The binder covered a largely helical surface near the C-terminus of TrmJ, a bacterial tRNA (cytidine/uridine-2'-O-)-methyltransferase. Leucine, isoleucine and aromatic side chains made up much of this surface, with charged residues around them. All structures and effects described here were computed, and none was confirmed by experiment.

Target sequence: MSQSNISIILVDTQLPENVGLSSRAMFNFGIEDLRIVSPKLKWPSEKAHAVAVDSHNIIKNAKVYKDLKEALSDIDYSVAFTARRRDMNKEIVSNEKLIDEINLKPKNQKIGIVFGGEASGLTNEHISLVSKCVSINTDDNFSSLNLSHAVTVFCYSFFRSLNKNTDISINNLDDEVNNGELLNFFSHLELELEERGFFEPIEKMDKMKQNIRNLFHRANLSGREVQTLRGIITALTKYEKTGKI

Starting binder sequence: GDDDDDEEEKEELKKRIREQIPLIKKAAEKLAKAPPEIAKILAFLINAAIKRLAKDAEILDEDIRKEVEELKKDFKEDFLKDIEELIEEDDQ

Predicted structure:
Amino acid sequence: MSQSNISIILVDTQLPENVGLSSRAMFNFGIEDLRIVSPKLKWPSEKAHAVAVDSHNIIKNAKVYKDLKEALSDIDYSVAFTARRRDMNKEIVSNEKLIDEINLKPKNQKIGIVFGGEASGLTNEHISLVSKCVSINTDDNFSSLNLSHAVTVFCYSFFRSLNKNTDISINNLDDEVNNGELLNFFSHLELELEERGFFEPIEKMDKMKQNIRNLFHRANLSGREVQTLRGIITALTKYEKTGKI
Amino acid sequence: GDDDDDEEEKEELKKRIREQIPLIKKAAEKLAKAPPEIAKILAFLINAAIKRLAKDAEILDEDIRKEVEELKKDFKEDFLKDIEELIEEDDQ
Repeated sequence: MSQSNISIILVDTQLPENVGLSSRAMFNFGIEDLRIVSPKLKWPSEKAHAVAVDSHNIIKNAKVYKDLKEALSDIDYSVAFTARRRDMNKEIVSNEKLIDEINLKPKNQKIGIVFGGEASGLTNEHISLVSKCVSINTDDNFSSLNLSHAVTVFCYSFFRSLNKNTDISINNLDDEVNNGELLNFFSHLELELEERGFFEPIEKMDKMKQNIRNLFHRANLSGREVQTLRGIITALTKYEKTGKI
Repeated sequence: GDDDDDEEEKEELKKRIREQIPLIKKAAEKLAKAPPEIAKILAFLINAAIKRLAKDAEILDEDIRKEVEELKKDFKEDFLKDIEELIEEDDQ
């Protein structure tokens, strides 16, 4: 019953009730890995634990991260649920299409499902760290959907798809880029660009970094291609590093 | 440092420059096959590397300076002319 390859990642959560209710949805549908990023509530939370009831082990075992990049470090593929089109350069898919994509991935691939906090949602920086955005089709718009309800919709949709997909062969795409590897490549590239004055004027630096990350996500690079690019950067910077100090 | 120390340092620098030139050429060849927008971002690093070689070569003999200038010319013709236009358009 456990879906060990799926992680639910809650960013900037304010209300312990929503964390507890989200863990109940996870428990009901066989998802156990909960990650809490920069919570706006005290953690550990006795209130979240109490609301969790039978899902209390999910709360007990949840890990807290200082930022989303750390929470994604071992994630191979990640998506963010959002109701807003804050970054026109990021692919947005339906929840149903996301489920189809997940079911085609190798079973050992770690998948992160990111949800924003109740008040502010996800920032453009958060969005720049994931592969795609996901919307839930509603009668009006996604913006009115409670955090724990959005988690429930994903968890149920995925669970139901497993019963329909018992005969589906999962393709092993070993050459697919690991999300953590891609984020490490961004850190490497951005550091070397910054040291060489690429990000000017400085007040535009964050937006320029976000635009570059979104560009590389759209390119759908393989793991081999990312490794090649890191090798290129290393080769280009080796001269300065080996000839100094 | 007397003249012997300076000449040894110059020969080591010349060796390092000559070792870097083929790495830059190989990187440029790989970038020629990349999507243009990605290639342009990484070409900034190639240009920075070439500029550093050119600066270091200023104190060396004419042969190494010509080798670096030829590398710079070849790269400029292939990549550099469009990189600033691409970034400025996305910065809107």

The 92-residue minibinder met the target through helices 1, 2 and 4. Below, residues numbered up to 92 belong to the binder, and higher numbers to the target. Each design was compared with the working design, the best found up to that point.

The first mutation, D90H, replaced a helix 4 aspartate that only grazed N211. Checked in silico, it looked like a wash. The histidine found no steady partner, suggesting that one marginal residue had replaced another, and the starting binder was retained.

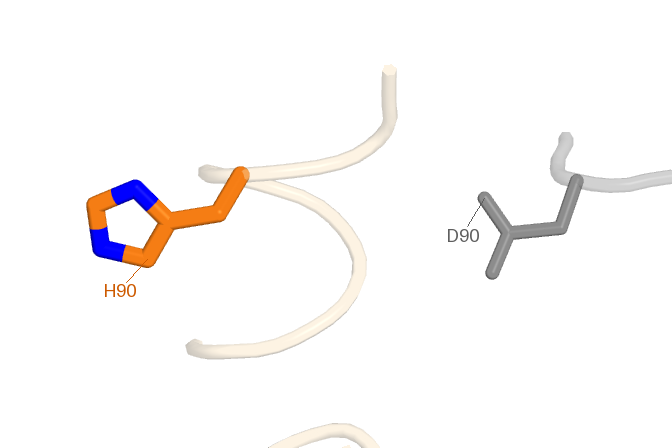
D90H, with the old binder overlaid on the new pose and no target residue near enough to draw; close-ups show old side chains gray, new ones orange and target residues blue. Dashes in these pictures mark polar contacts in a single prediction; some don't hold up in repeat predictions, and the text doesn't count them.

L53A/D91W changed a helix 2 leucine resting on Y239 and a helix 4 aspartate that brushed K207. In their presence, predicted binding appeared greatly diminished. W91 reached M208, but A53 scarcely met Y239 and I87 lost F198. Stripping cover from the tyrosine was a plausible cost, although the tryptophan may have shared the blame.

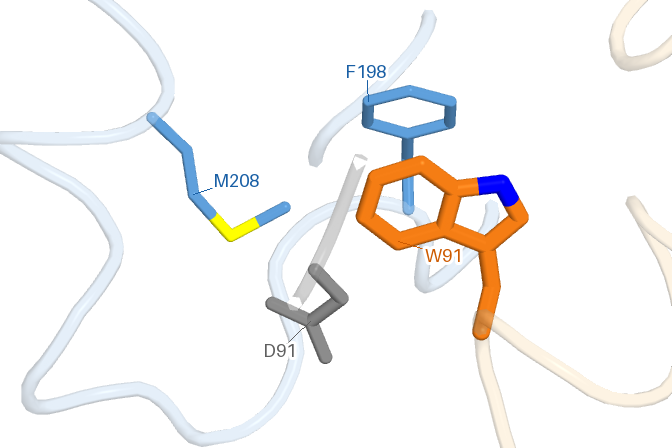
D91W beside target F198 and M208, with the old binder overlaid on the new pose.

A27L/L45F/D90T altered A27, which lay against L236 from helix 1, L45, which met E192, L193 and I233 from helix 2, and the peripheral D90. The combination badly hurt predicted binding. No reliable pose emerged, so contacts could not explain the result. Crowding from two enlarged interface residues was one possibility.

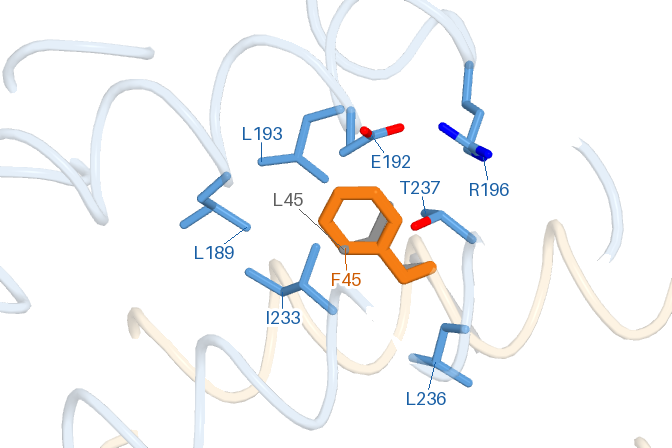
L45F overlaid on the earlier design's pose, near target L189, L193, I233 and L236.

In L23I/R52K/I87K, the original L23 skimmed A235, R52 lay on Y239 and E240 near the like-charged K244, and I87 touched F198 and M208. On computation, this looked like an upgrade, and it became the working design. I23 settled onto A235, K52 kept its packing without the close approach to K244, and K87 retained F198. A better fit and less repulsion may both have contributed, but no mutation was tested alone.

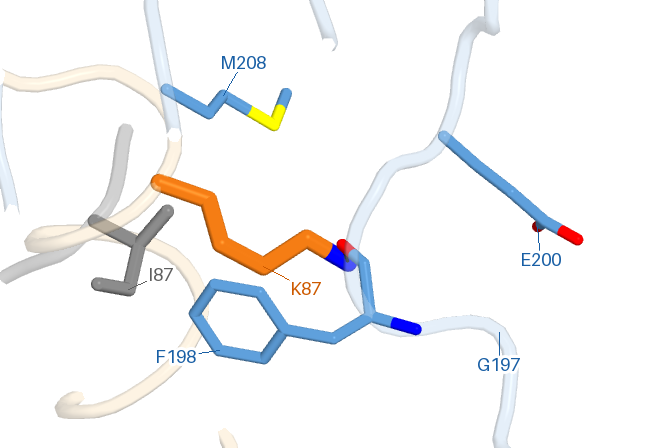
I87K with target G197, F198, E200 and M208.

I17S replaced a helix 1 isoleucine that lay against Y239. With serine present, modelled binding appeared much weaker. S17 hydrogen-bonded to the tyrosine, but L53 lost contact with it and Q20 lost its bond to the A235 backbone. A small polar group apparently could not replace the nonpolar support around this ring.

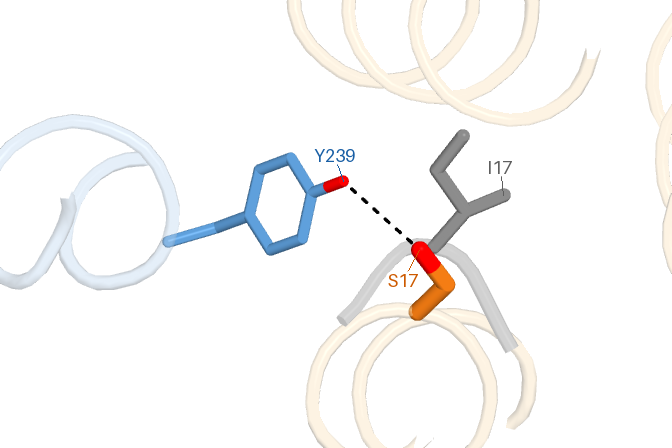
I17S with target Y239.

I24M lengthened a helix 1 residue that only just reached L236. It was predicted to hurt binding and was dropped. The methionine did pack against L236, while R16 exchanged a hydrogen bond to T242 for contact with G243. These changes offered no clear explanation.

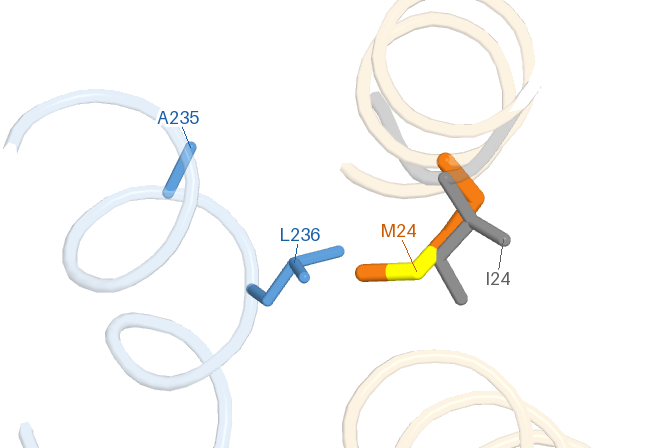
I24M with target A235 and L236.

Q20Y/D90T changed the helix 1 glutamine that bonded to the A235 backbone and touched Y239, together with D90, then loosely near K207 and N211. In silico, the pair looked like a downgrade. Y20 made backbone hydrogen bonds from A235 to T237, but T90 had no steady partner. K87 also lost F198, and D91 its salt bridge to K204, so a loosening of helix 4 may have outweighed the tyrosine's gains.

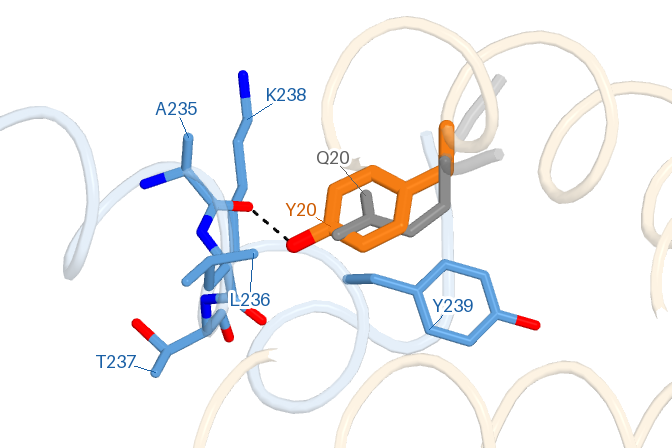
Q20Y with target residues A235 through Y239.

D90L placed leucine at the same position, where aspartate had hardly engaged K207 and N211. In its presence, predicted binding appeared enhanced, and the mutation joined the working design. L90 packed among F198, M208, N211 and I212, with its backbone hydrogen-bonded to N211, and K87 gained M208. Leucine probably buried a nonpolar patch that the more polar aspartate, histidine and threonine had not occupied.

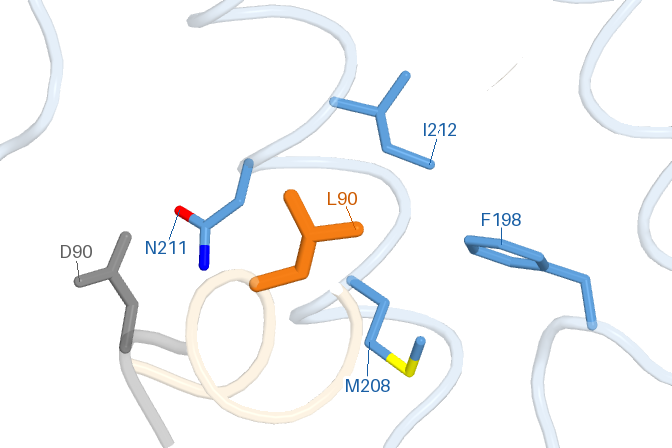
D90L among target F198, M208, N211 and I212, with the old binder overlaid on the new pose.

L45V/L86Q shortened the leucine on E192, L193 and I233 and replaced a helix 4 leucine with no steady target contact. The pair hurt modelled binding. V45 touched L236 instead of the former partners, I41 lost L189, and Q86 merely brushed L215. Valine may have underfilled the site, although L86Q could also have disturbed the binder's own packing.

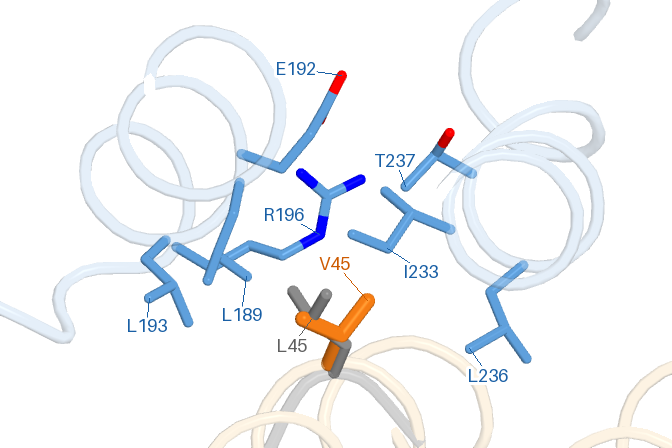
L45V with target E192, L193, I233, L236 and their neighbors.

I41M/D91V changed a helix 2 isoleucine surrounded by L189, L193, I212, L215 and F216, and the aspartate salt-bridged to K204. The computed result looked like a wash, leaving the working design unchanged. M41 kept only I212 and F216, while V91 lay against K204 and M208. The added nonpolar contact may have offset the losses.

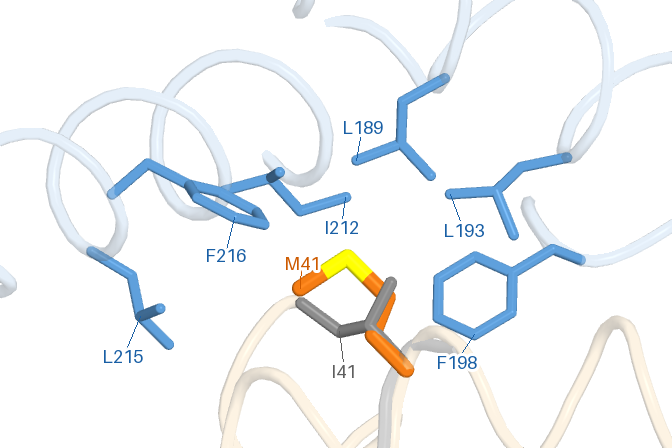
I41M with target L189, L193, F198, I212, L215 and F216.

I41V alone trimmed the same isoleucine within its hydrophobic surroundings. With valine present, predicted binding appeared unaffected, and isoleucine was kept. V41 retained only L189 and F216, which suggested that this position accepted nonpolar side chains of different sizes despite its many neighbors.

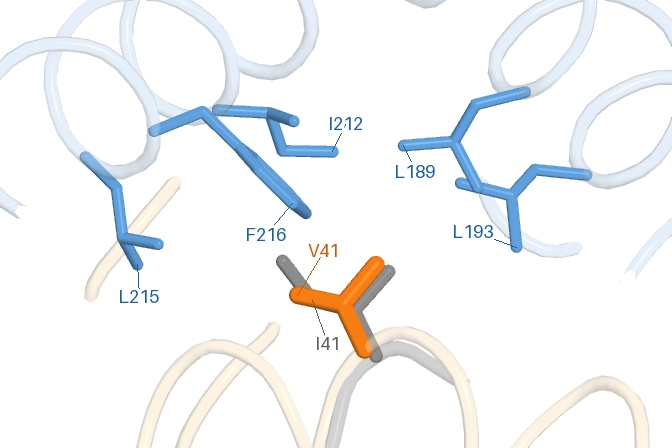
I41V with target L189, L193, I212, L215 and F216.

L90D/D91Q removed the leucine from the patch around F198 and I212, along with the aspartate paired with K204. These changes were predicted to hurt binding. D90 touched only M208, Q91 had no steady partner, and K87 came away from F198. This agreed with the earlier benefit of leucine, though the lost salt bridge may also have mattered.

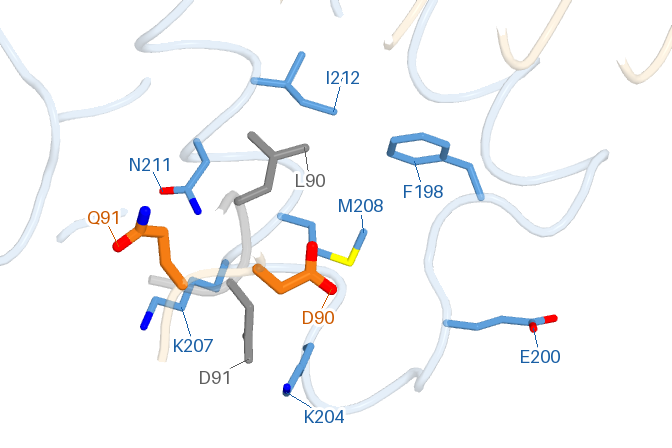
L90D/D91Q with target F198, K204, M208, N211, I212 and their neighbors.

Q20M/L42M/L45F altered Q20 at A235 and Y239, the helix 2 residue L42 on I233, and L45 on E192, L193 and I233. Evaluated in silico, the set made little difference and was not adopted. M20 gave up the backbone hydrogen bond but met L236, Y239 and I245, and M42 added L229 and I232. F45 spread widely, reaching L189 and R196, while I41 lost L189 and L193 and A48 lost R196. The ring seemed partly to take over its neighbors' contacts.

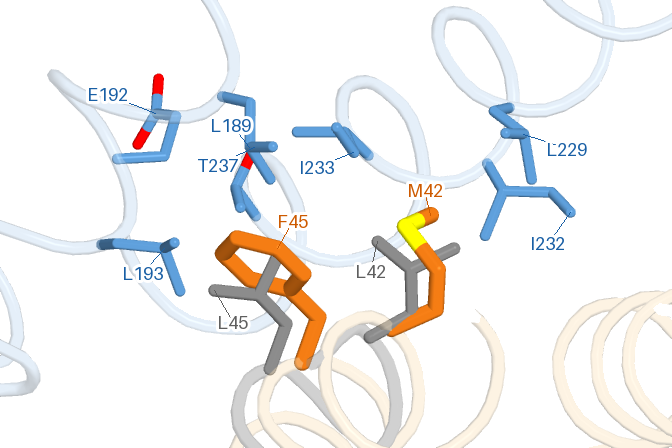
L45F and L42M with target L189, E192, L193, L229, I232, I233 and T237.

L42M/D91R combined replacement of the leucine on I233 with a charge reversal at the aspartate paired with K204. In their presence, modelled binding appeared enhanced, and both entered the working design. M42 again spanned L229, I232 and I233. R91 lay along P201, K204 and M208 and hydrogen-bonded to the E200 backbone, while K87 formed a salt bridge with E200. Longer side chains probably served both sites, but their separate contributions were unresolved.

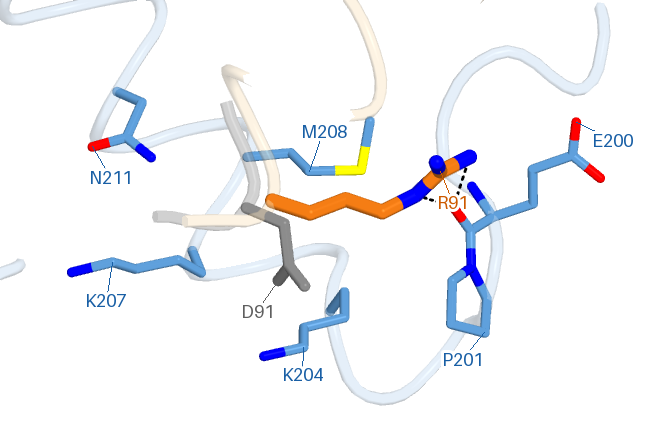
D91R with target E200, P201, K204, K207, M208 and N211.

K30I/K87I/R91Q replaced three basic residues: K30 of helix 1 on I232, K87 at F198, E200 and M208, and R91 between E200 and M208. The set did not appreciably change predicted binding and was left aside. I30 kept I232, I87 kept F198, and Q91 preserved the bond to the E200 backbone. The salt bridge disappeared, but so did the close approach of the binder's E84 to E200, perhaps in compensation.

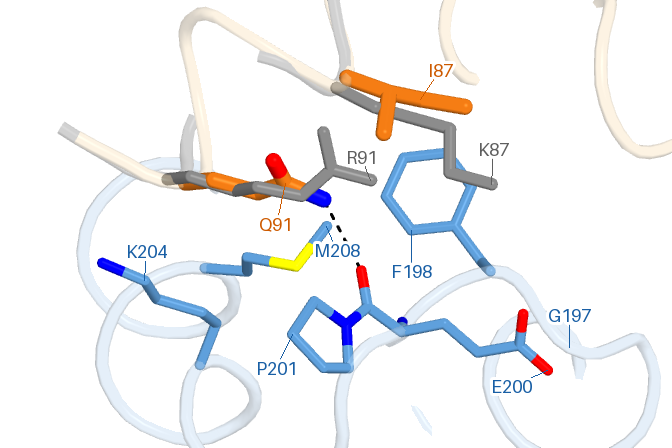
R91Q and K87I with target F198, E200, P201, K204 and M208.

L45F/A49T enlarged the leucine on E192, L193 and I233 and a nearby helix 2 alanine that grazed L236. Computationally, this looked like a wash, and neither was kept. T49 bonded to the L236 backbone, and F45 again gained contacts as I41 and A48 lost theirs. Phenylalanine thus seemed tolerable here, making it unlikely to have been the sole cause of the setback with A27L/L45F/D90T.

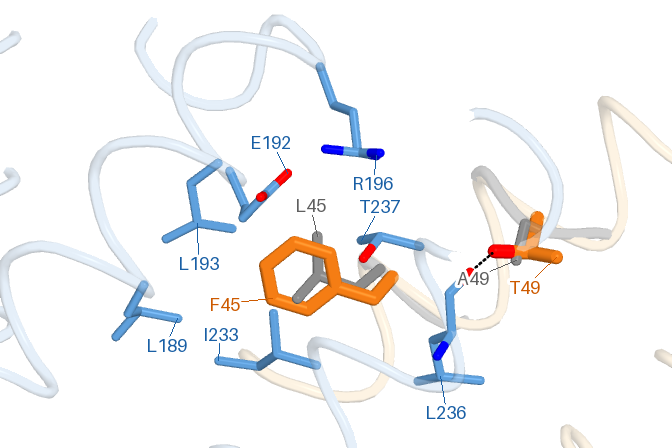
L45F and A49T with target L189, L193, R196, I233, L236 and their neighbors.

A34F/F44N changed a loop alanine without steady target contact and the helix 2 phenylalanine on L193, R196 and F198. With both present, predicted binding appeared unaffected, so the working design stood. N44 retained only F198, whereas F34 reached L221, E225, T228 and L229 as I38 lost L221 and L229. Aromatic packing gained at one site may have balanced that lost at the other.

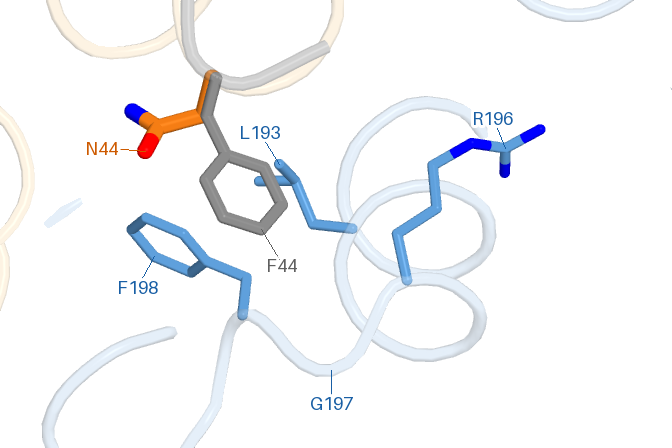
F44N with target L193, R196, G197 and F198.

I38V/A49T/K81M changed the helix 2 isoleucine on F216, L221 and L229, the alanine near L236, and a helix 4 lysine with no steady partner. Together they hurt modelled binding. V38 held only F216, T49 touched L236 and bonded to E240, and M81 remained unengaged. Helix 1 also lost contacts made by I23 and L31. Reduced packing at position 38 was a plausible cause, but was not isolated.

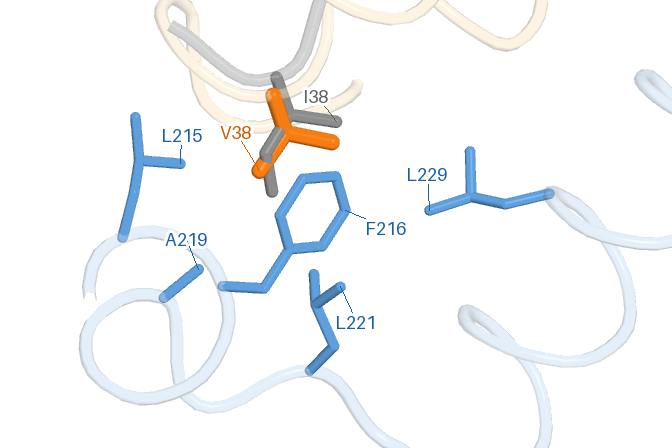
I38V with target L215, F216, A219, L221 and L229.

The best design overall therefore carried L23I/L42M/R52K/I87K/D90L/D91R. It was predicted to bind far better than the starting binder, with a confidently modelled interface.

Final binder sequence: GDDDDDEEEKEELKKRIREQIPIIKKAAEKLAKAPPEIAKIMAFLINAAIKKLAKDAEILDEDIRKEVEELKKDFKEDFLKDIEELKEELRQ

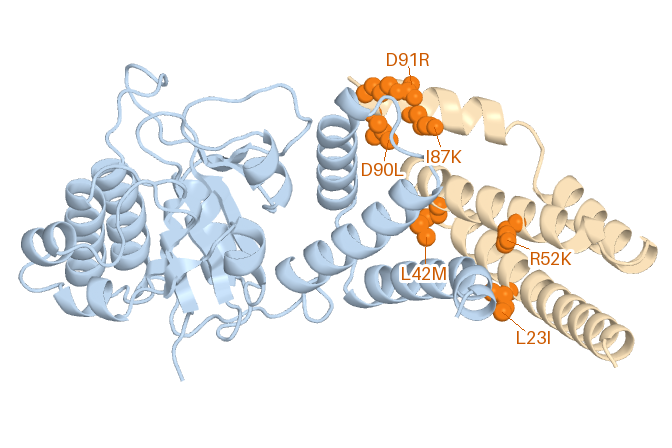
The final complex, with the target pale blue, the binder pale orange and side chains differing from the start as orange spheres.

Taken together, the predictions favored nonpolar coverage of three regions. Around the target's Y239, they favored isoleucine at binder position 17 and probably leucine at 53, with R16, Q20 and D56 supplying hydrogen bonds. Across the central surface, including L193, F216, L229 and I233, they favored substantial hydrophobic residues at 38, 42 and 45, while 41 accepted isoleucine, valine or methionine. At the patch formed by F198, M208 and I212, leucine at 90 gave the clearest gain attributable to one mutation. Beside it, a long side chain at 91 that could bond to the E200 backbone appeared suitable, although positive charge at 87 and 91 seemed dispensable.

The predictions argued against small or polar replacements at 17 and 53, polar residues at 90 and methionine at 24. Less certainly, they disfavored valine at 38 or 45 and enlargement of A27. Additional contacts alone did not ensure better predicted binding, particularly when neighboring residues lost theirs in exchange.